Student: A tyrosine on a short helix stands out at this site on TonB, an energy transducer from Betaproteobacteria. The target sequence is: MSTDTGREARNASAAQSPDSQPAQEPLTEPSFGAAYLHNPAPTYPGVAQQRGWQGTVMLKVHVLASGRPDHVGLASSSGHESLDDAALEAVTNWRFAPARRGAQPVDGWVQVPIEFKLGA

The starting three-helix minibinder is: SEELREFEKELREFFSSQEASLQQAIRSRNVRAARDTVEFFREFVAEDAEDLDPDKRRIFLRIHRQYARELMRRYRRFMARERARARRQ

Structure prediction before any mutation:
Amino acid sequence: MSTDTGREARNASAAQSPDSQPAQEPLTEPSFGAAYLHNPAPTYPGVAQQRGWQGTVMLKVHVLASGRPDHVGLASSSGHESLDDAALEAVTNWRFAPARRGAQPVDGWVQVPIEFKLGA
Amino acid sequence: SEELREFEKELREFFSSQEASLQQAIRSRNVRAARDTVEFFREFVAEDAEDLDPDKRRIFLRIHRQYARELMRRYRRFMARERARARRQ
Repeated sequence: MSTDTGREARNASAAQSPDSQPAQEPLTEPSFGAAYLHNPAPTYPGVAQQRGWQGTVMLKVHVLASGRPDHVGLASSSGHESLDDAALEAVTNWRFAPARRGAQPVDGWVQVPIEFKLGA
Repeated sequence: SEELREFEKELREFFSSQEASLQQAIRSRNVRAARDTVEFFREFVAEDAEDLDPDKRRIFLRIHRQYARELMRRYRRFMARERARARRQ
């Protein structure tokens, strides 16, 4: 079997073939923003609020095909341990829509930004 | 309305992914994965729906109930078969 020609036979008829057959189904990463997931923002730590500390914590979360997170890790610090810890504690209790390959849920990673900003 | 239609579509896609995860766990006879999927699905309770506006809350509870009936039936059947198999060993 030297040739697998099913895809090649269709390239000749159009300058642009929007139906160029992708070799694999597209991957949709996990998500966390839908209201029905009920993912509340972290509580601002009292010491950080009093000291005026602000920043963004970047977390890296492994989400099972079920939607349950089984690992939450620090990808980038805000510069303040109290903010980092508050973000970790909150996101550990979050619910996710799982990654999907086509319609099939799969395990996957997602980065979660948590911004701590004091009111203007 | 378009907003409610999109909300229902997103919700059905979400619960369908949990149904697909359960089906895959059953095919592979993965008891832990099946249990984890069902437990996660059951964590979505009426209290979580209270934060949604009334129309979205009604849709959420209806769709969740629709999926819960079939998902739990498949899970209970799977667990009964696995328990029976374990007793023969």

What holds them together?

Tutor: The binder's Phe7, Leu11, Phe14 and Phe60 gather around that tyrosine, the target's Tyr36, while its second helix faces the target's Arg68 and Arg95. Every structure and outcome here is a prediction, with no affinity measurement behind it.

Student: Each step edits the best design so far. True or false: F7W/E39W/E43D/F44L is predicted to bind less tightly than the start.

Tutor: True, far less tightly. No reliable complex emerges, so the cause is unclear. The edits disturb Glu43's salt bridge to the target's Arg68, Phe7's contact with target Tyr36, and Phe44's with target Leu37 and Arg95.

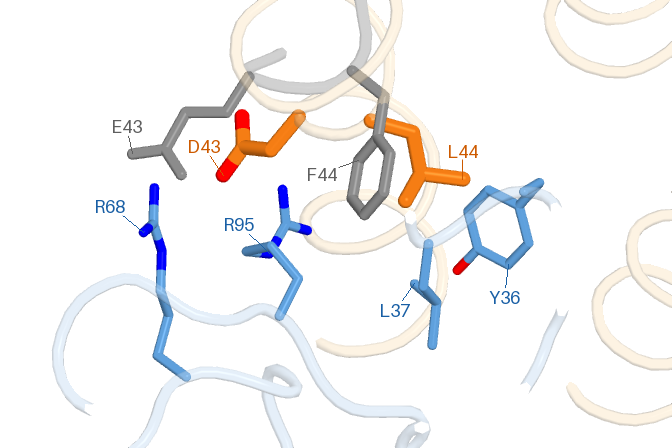
F44L and E43D near target Leu37, Arg68 and Arg95, with old side chains gray, new ones orange and target residues blue. Dashes in these pictures mark polar contacts in a single prediction; the text counts only contacts that most of the models share.

Student: Would F14H/S17D/S21A/F40N make predicted binding worse or better?

Tutor: Much worse, again without a trustworthy placement. Phe14 covered the target's Tyr36, Leu37, Ala97 and Pro98, and Phe40 its Ser66 to Arg68 stretch. Making both polar may sacrifice too much buried surface.

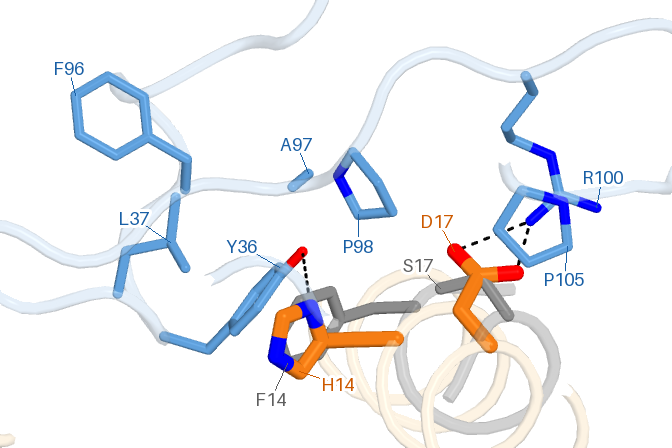
F14H and S17D near target Tyr36, Leu37, Pro98 and Pro105.

Student: Judge S17D/A20L: does computed binding drop?

Tutor: No, it climbs, and both edits carry forward. Both positions already touched the target's Pro105. Asp17 now also reaches its Pro98 and forms a salt bridge with its Arg100, while Leu20 offers the proline a larger nonpolar partner. Either could help.

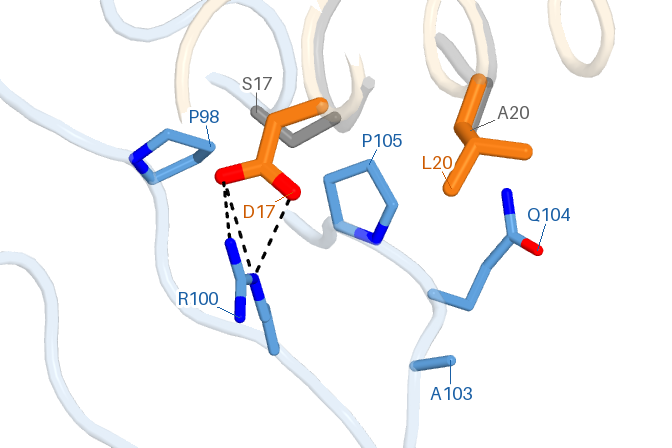
S17D and A20L beside target Pro98, Arg100 and Pro105.

Student: True or false: F14Y/D36S/F60Y weakens predicted binding.

Tutor: True, greatly. Tyr14 and Ser36 gain hydrogen bonds to the target's Arg95 and Arg68, respectively, but Tyr60 only grazes target Tyr36. The binder's Gln18 and Ser21 also lose their bonds to the target backbone. Perhaps the added hydroxyls unsettle a nonpolar cluster.

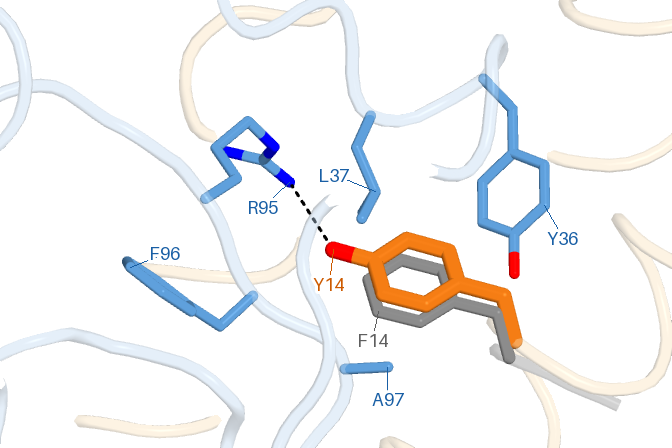
F14Y among target Tyr36, Leu37, Arg95 and Ala97.

Student: Is L11V/E13Q/V45A expected to hurt or help?

Tutor: It helps, so all three stay. Val11 keeps leucine's contact with the target's Tyr36, which the binder's Glu10 and Leu52 now join. Gln13 rests against target Arg100, which glutamate only brushed, and binder Asp51 gains a hydrogen bond to target His38. Position 45 has no lasting target contact either way.

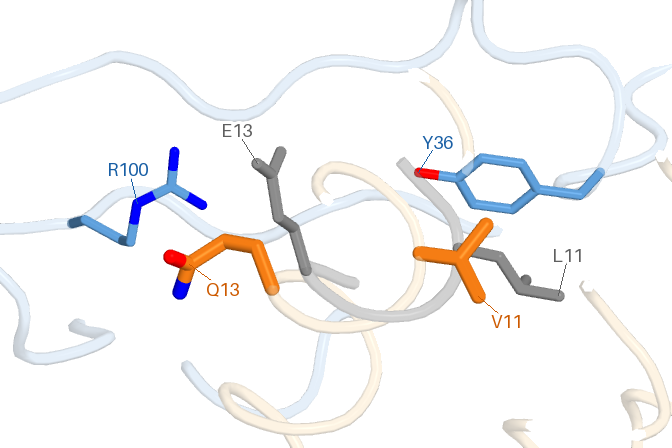
L11V and E13Q with target Tyr36 and Arg100.

Student: Does modelled binding fall with D36E/E47D/D48G/Y75F?

Tutor: No, it rises, and these edits are kept. The binder's Asp36 hardly reached the target's Arg68. The longer Glu36 makes that salt bridge, touches target Leu64 and hydrogen-bonds to target Ser66. Asp47 takes over Asp48's bridge to target Arg95, while Phe75 lies away from the interface. Better reach plausibly contributes.

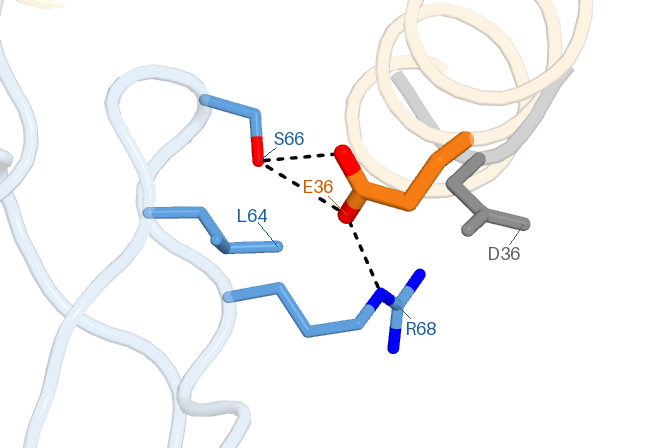
D36E facing target Leu64, Ser66 and Arg68.

Student: True or false: E36L/F40L/F44K is predicted to bind less tightly.

Tutor: True. Leu36 cannot pair with the target's Arg68, and Leu40 retains only target Arg95 from the ring's broad footprint. Lys44 hydrogen-bonds to the backbone of target Leu37, apparently too little compensation.

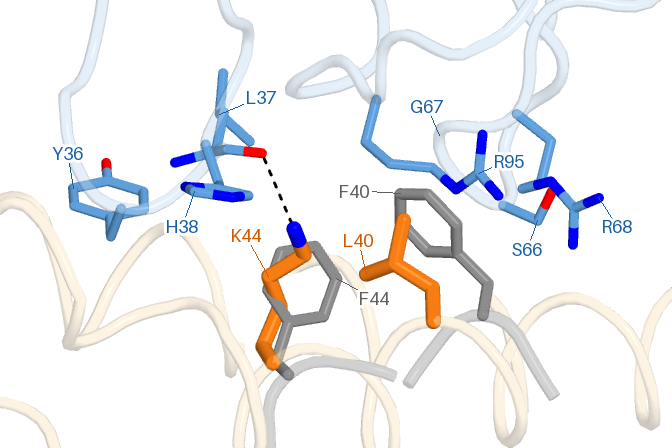
F40L and F44K near target Leu37, Ser66, Arg68 and Arg95.

Student: Would D17E/S21G/F44M leave predicted binding worse or better?

Tutor: Far worse. Glu17 keeps the bridge to the target's Arg100 but leaves its Pro98 and Pro105. Gly21 has no hydroxyl for the backbone of target Ala65, and Met44 trades target Arg95 for Tyr36. Keeping the charge pair seems insufficient when the surrounding fit changes.

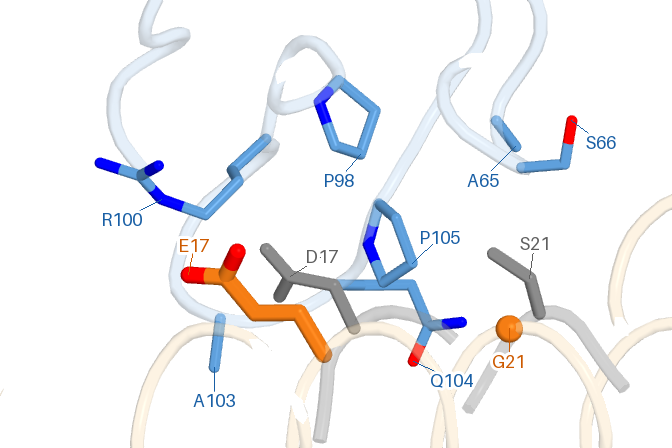
D17E and S21G near target Ala65, Pro98, Arg100 and Pro105.

Student: Judge E10Q/F40M/E50D: does expected binding drop?

Tutor: Yes. Gln10 loses glutamate's hydrogen bond to the target's Tyr36, and Met40 no longer covers target Ser66. A flexible chain may fill that spot less well than a flat ring. Position 50 only skims target His38, before and after.

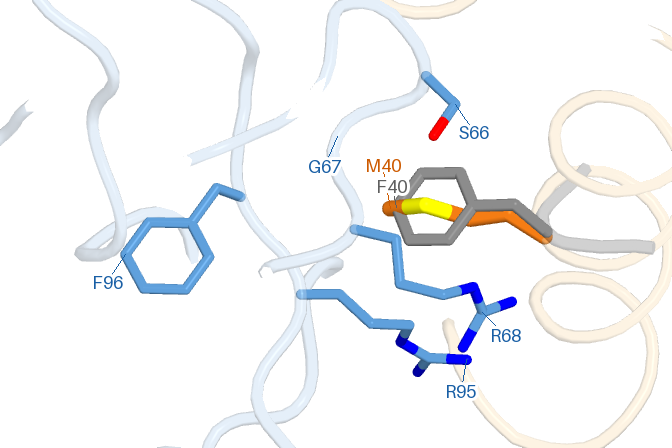
F40M against target Ser66, Gly67, Arg68 and Arg95.

Student: True or false: F40N/D53S loosens computed binding.

Tutor: True, by a lot. Asn40 hydrogen-bonds to the target's Arg95 and Ser66 backbone, but leaves its Gly67, and the binder's Glu36 loses its salt bridge and hydrogen bond. Position 53 makes no stable target contact, so the missing ring is the likelier cause.

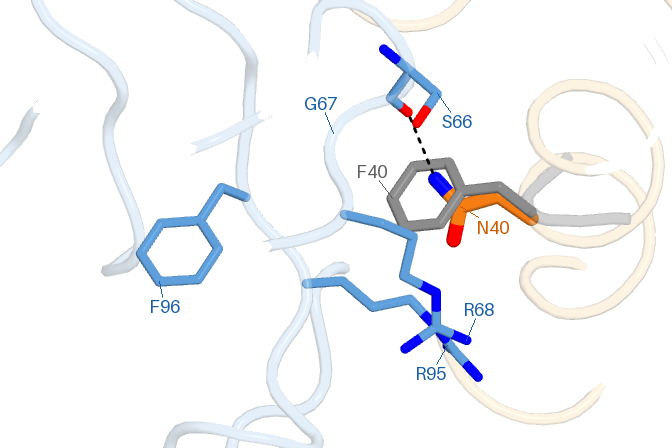
F40N beside target Ser66, Gly67, Arg68 and Arg95.

Student: Is the prediction for E43M/D51M worse or better?

Tutor: Worse. Glu43 bridged the target's Arg68 and Arg95, whereas Met43 merely leans on Arg95. Met51 touches target Ala35 and His38 but gives up aspartate's hydrogen bond to the histidine. These spots appear to prefer polar partners.

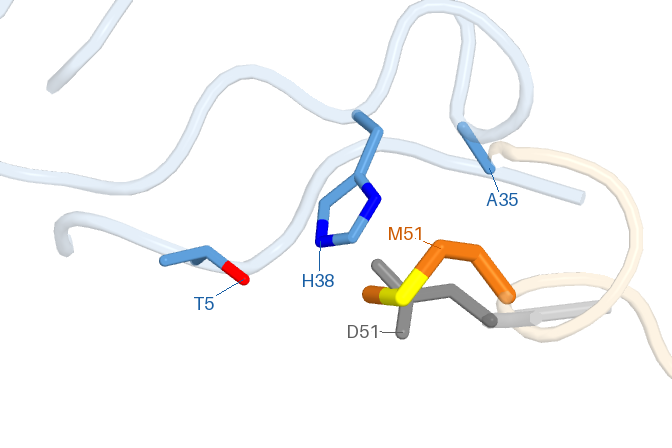
D51M near target Ala35 and His38.

Student: Does modelled binding decline with E39R/F40M/E43I/D47G?

Tutor: Yes, sharply. Ile43 and Gly47 erase salt bridges to the target's arginines, Arg39 brings positive charge close to target Arg68, and Met40 misses target Gly67. Stripping acids from a face that meets a basic patch is probably costly.

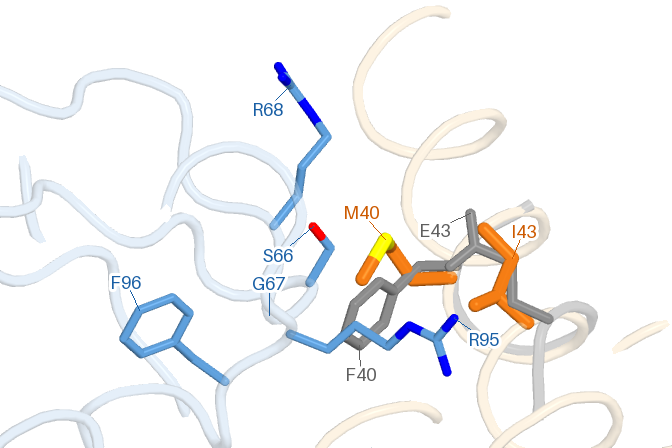
F40M and E43I near target Gly67, Arg68 and Arg95.

Student: True or false: E36D/F40N is expected to bind less tightly.

Tutor: True, much less. The shorter Asp36 loses steady contact with the target, and Asn40 again swaps broad coverage for hydrogen bonds to target Ser66 and Arg95. Those bonds seem a poor substitute for the ring.

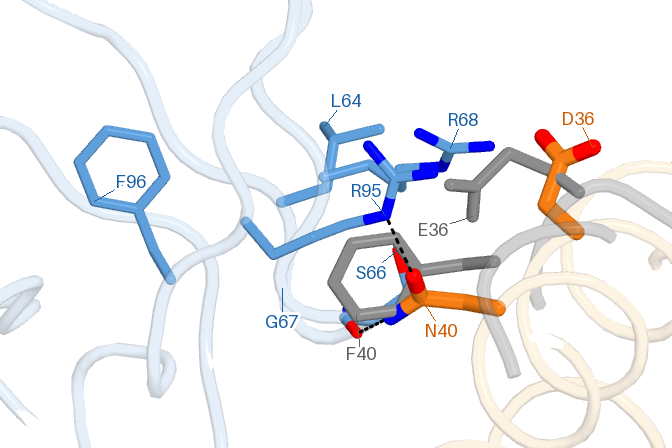
F40N and E36D near target Leu64, Ser66, Arg68 and Arg95.

Student: Would E36R/F44Y/G48N harm predicted binding or improve it?

Tutor: Harm it badly, leaving no dependable complex to inspect. Arginine replaces the acid paired with the target's Arg68, so repulsion is plausible. Tyr44 also adds a hydroxyl where phenylalanine met target Leu37, and Asn48 adds bulk near target Tyr36.

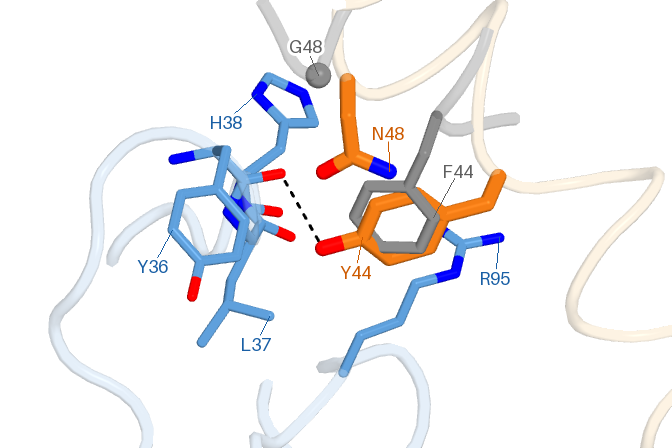
F44Y and G48N near target Tyr36, Leu37 and Arg95.

Student: Judge L20Q/D47Q: does computed binding drop?

Tutor: It does. Gln20 stays on the target's Pro105 and hydrogen-bonds to its Ala103 backbone. Gln47 bonds to target His38 and Arg95 but forfeits the salt bridge. The lost charge or the lost nonpolar side chain may outweigh these gains.

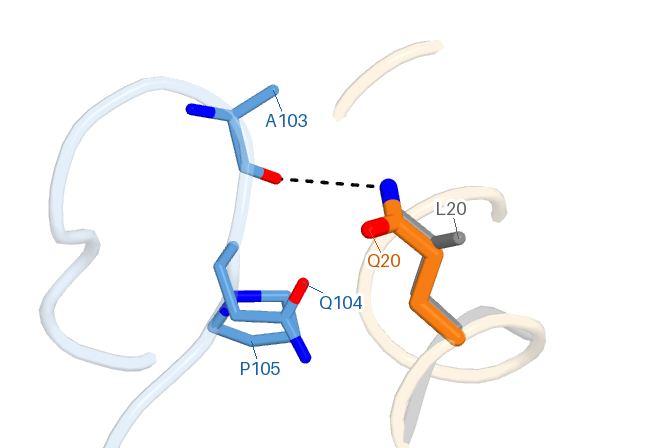
L20Q beside target Ala103, Gln104 and Pro105.

Student: True or false: F7W/A49L reduces predicted affinity.

Tutor: True. Trp7 extends from the target's Tyr36 to its Ala35, but the binder's Glu10 and Asp51 lose their hydrogen bonds, and Glu43 its bridge to target Arg95. The larger ring may shift the fit. Position 49 makes no consistent target contact.

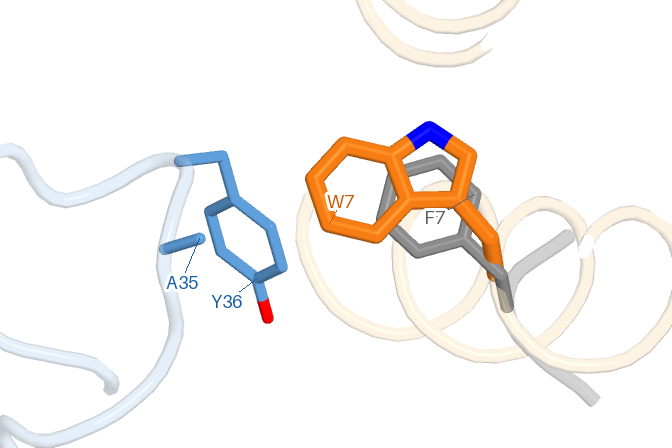
F7W against target Ala35 and Tyr36.

Student: Is V11T/Q18N modelled as worse or better?

Tutor: Far worse, with no credible placement. Threonine resembles valine in shape but puts a hydroxyl where a methyl faced the target's Tyr36. Gln18 only brushed target Ser66, so I suspect position 11, without proof.

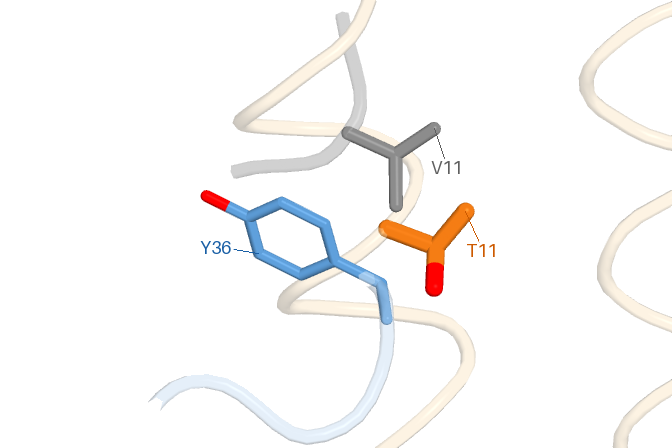
V11T next to target Tyr36.

Student: Which design comes out best?

Tutor: The one combining S17D/A20L, L11V/E13Q/V45A and D36E/E47D/D48G/Y75F, predicted to bind far better than the start, with a confidently modelled interface: SEELREFEKEVRQFFSDQELSLQQAIRSRNVRAARETVEFFREFAADGAEDLDPDKRRIFLRIHRQYARELMRRFRRFMARERARARRQ

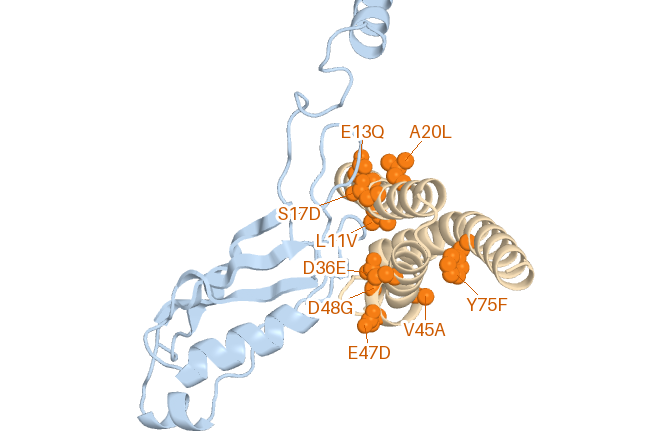
The final complex, with the target pale blue, the binder pale orange and side chains changed from the start as orange spheres.

Student: So what does this target want?

Tutor: Edits came in groups, so individual preferences are inferences. The predictions favor nonpolar binder residues around the target's Tyr36 and Leu37: phenylalanines at 7, 14, 44 and 60 and valine at 11, with Glu10 supplying a hydrogen bond. They favor binder Phe40 across the target's Ser66 to Arg68 stretch and Arg95, surrounded by Glu36, Glu43 and Asp47 to pair with those arginines.

At the edges, they favor binder Asp17 at target Arg100, Leu20 at Pro105, Ser21 at the Ala65 backbone and Asp51 at His38. They argue against adding hydroxyls or bulk around the target's tyrosine, placing positive charge near its arginines, and trading aromatic coverage or salt bridges for extra hydrogen bonds.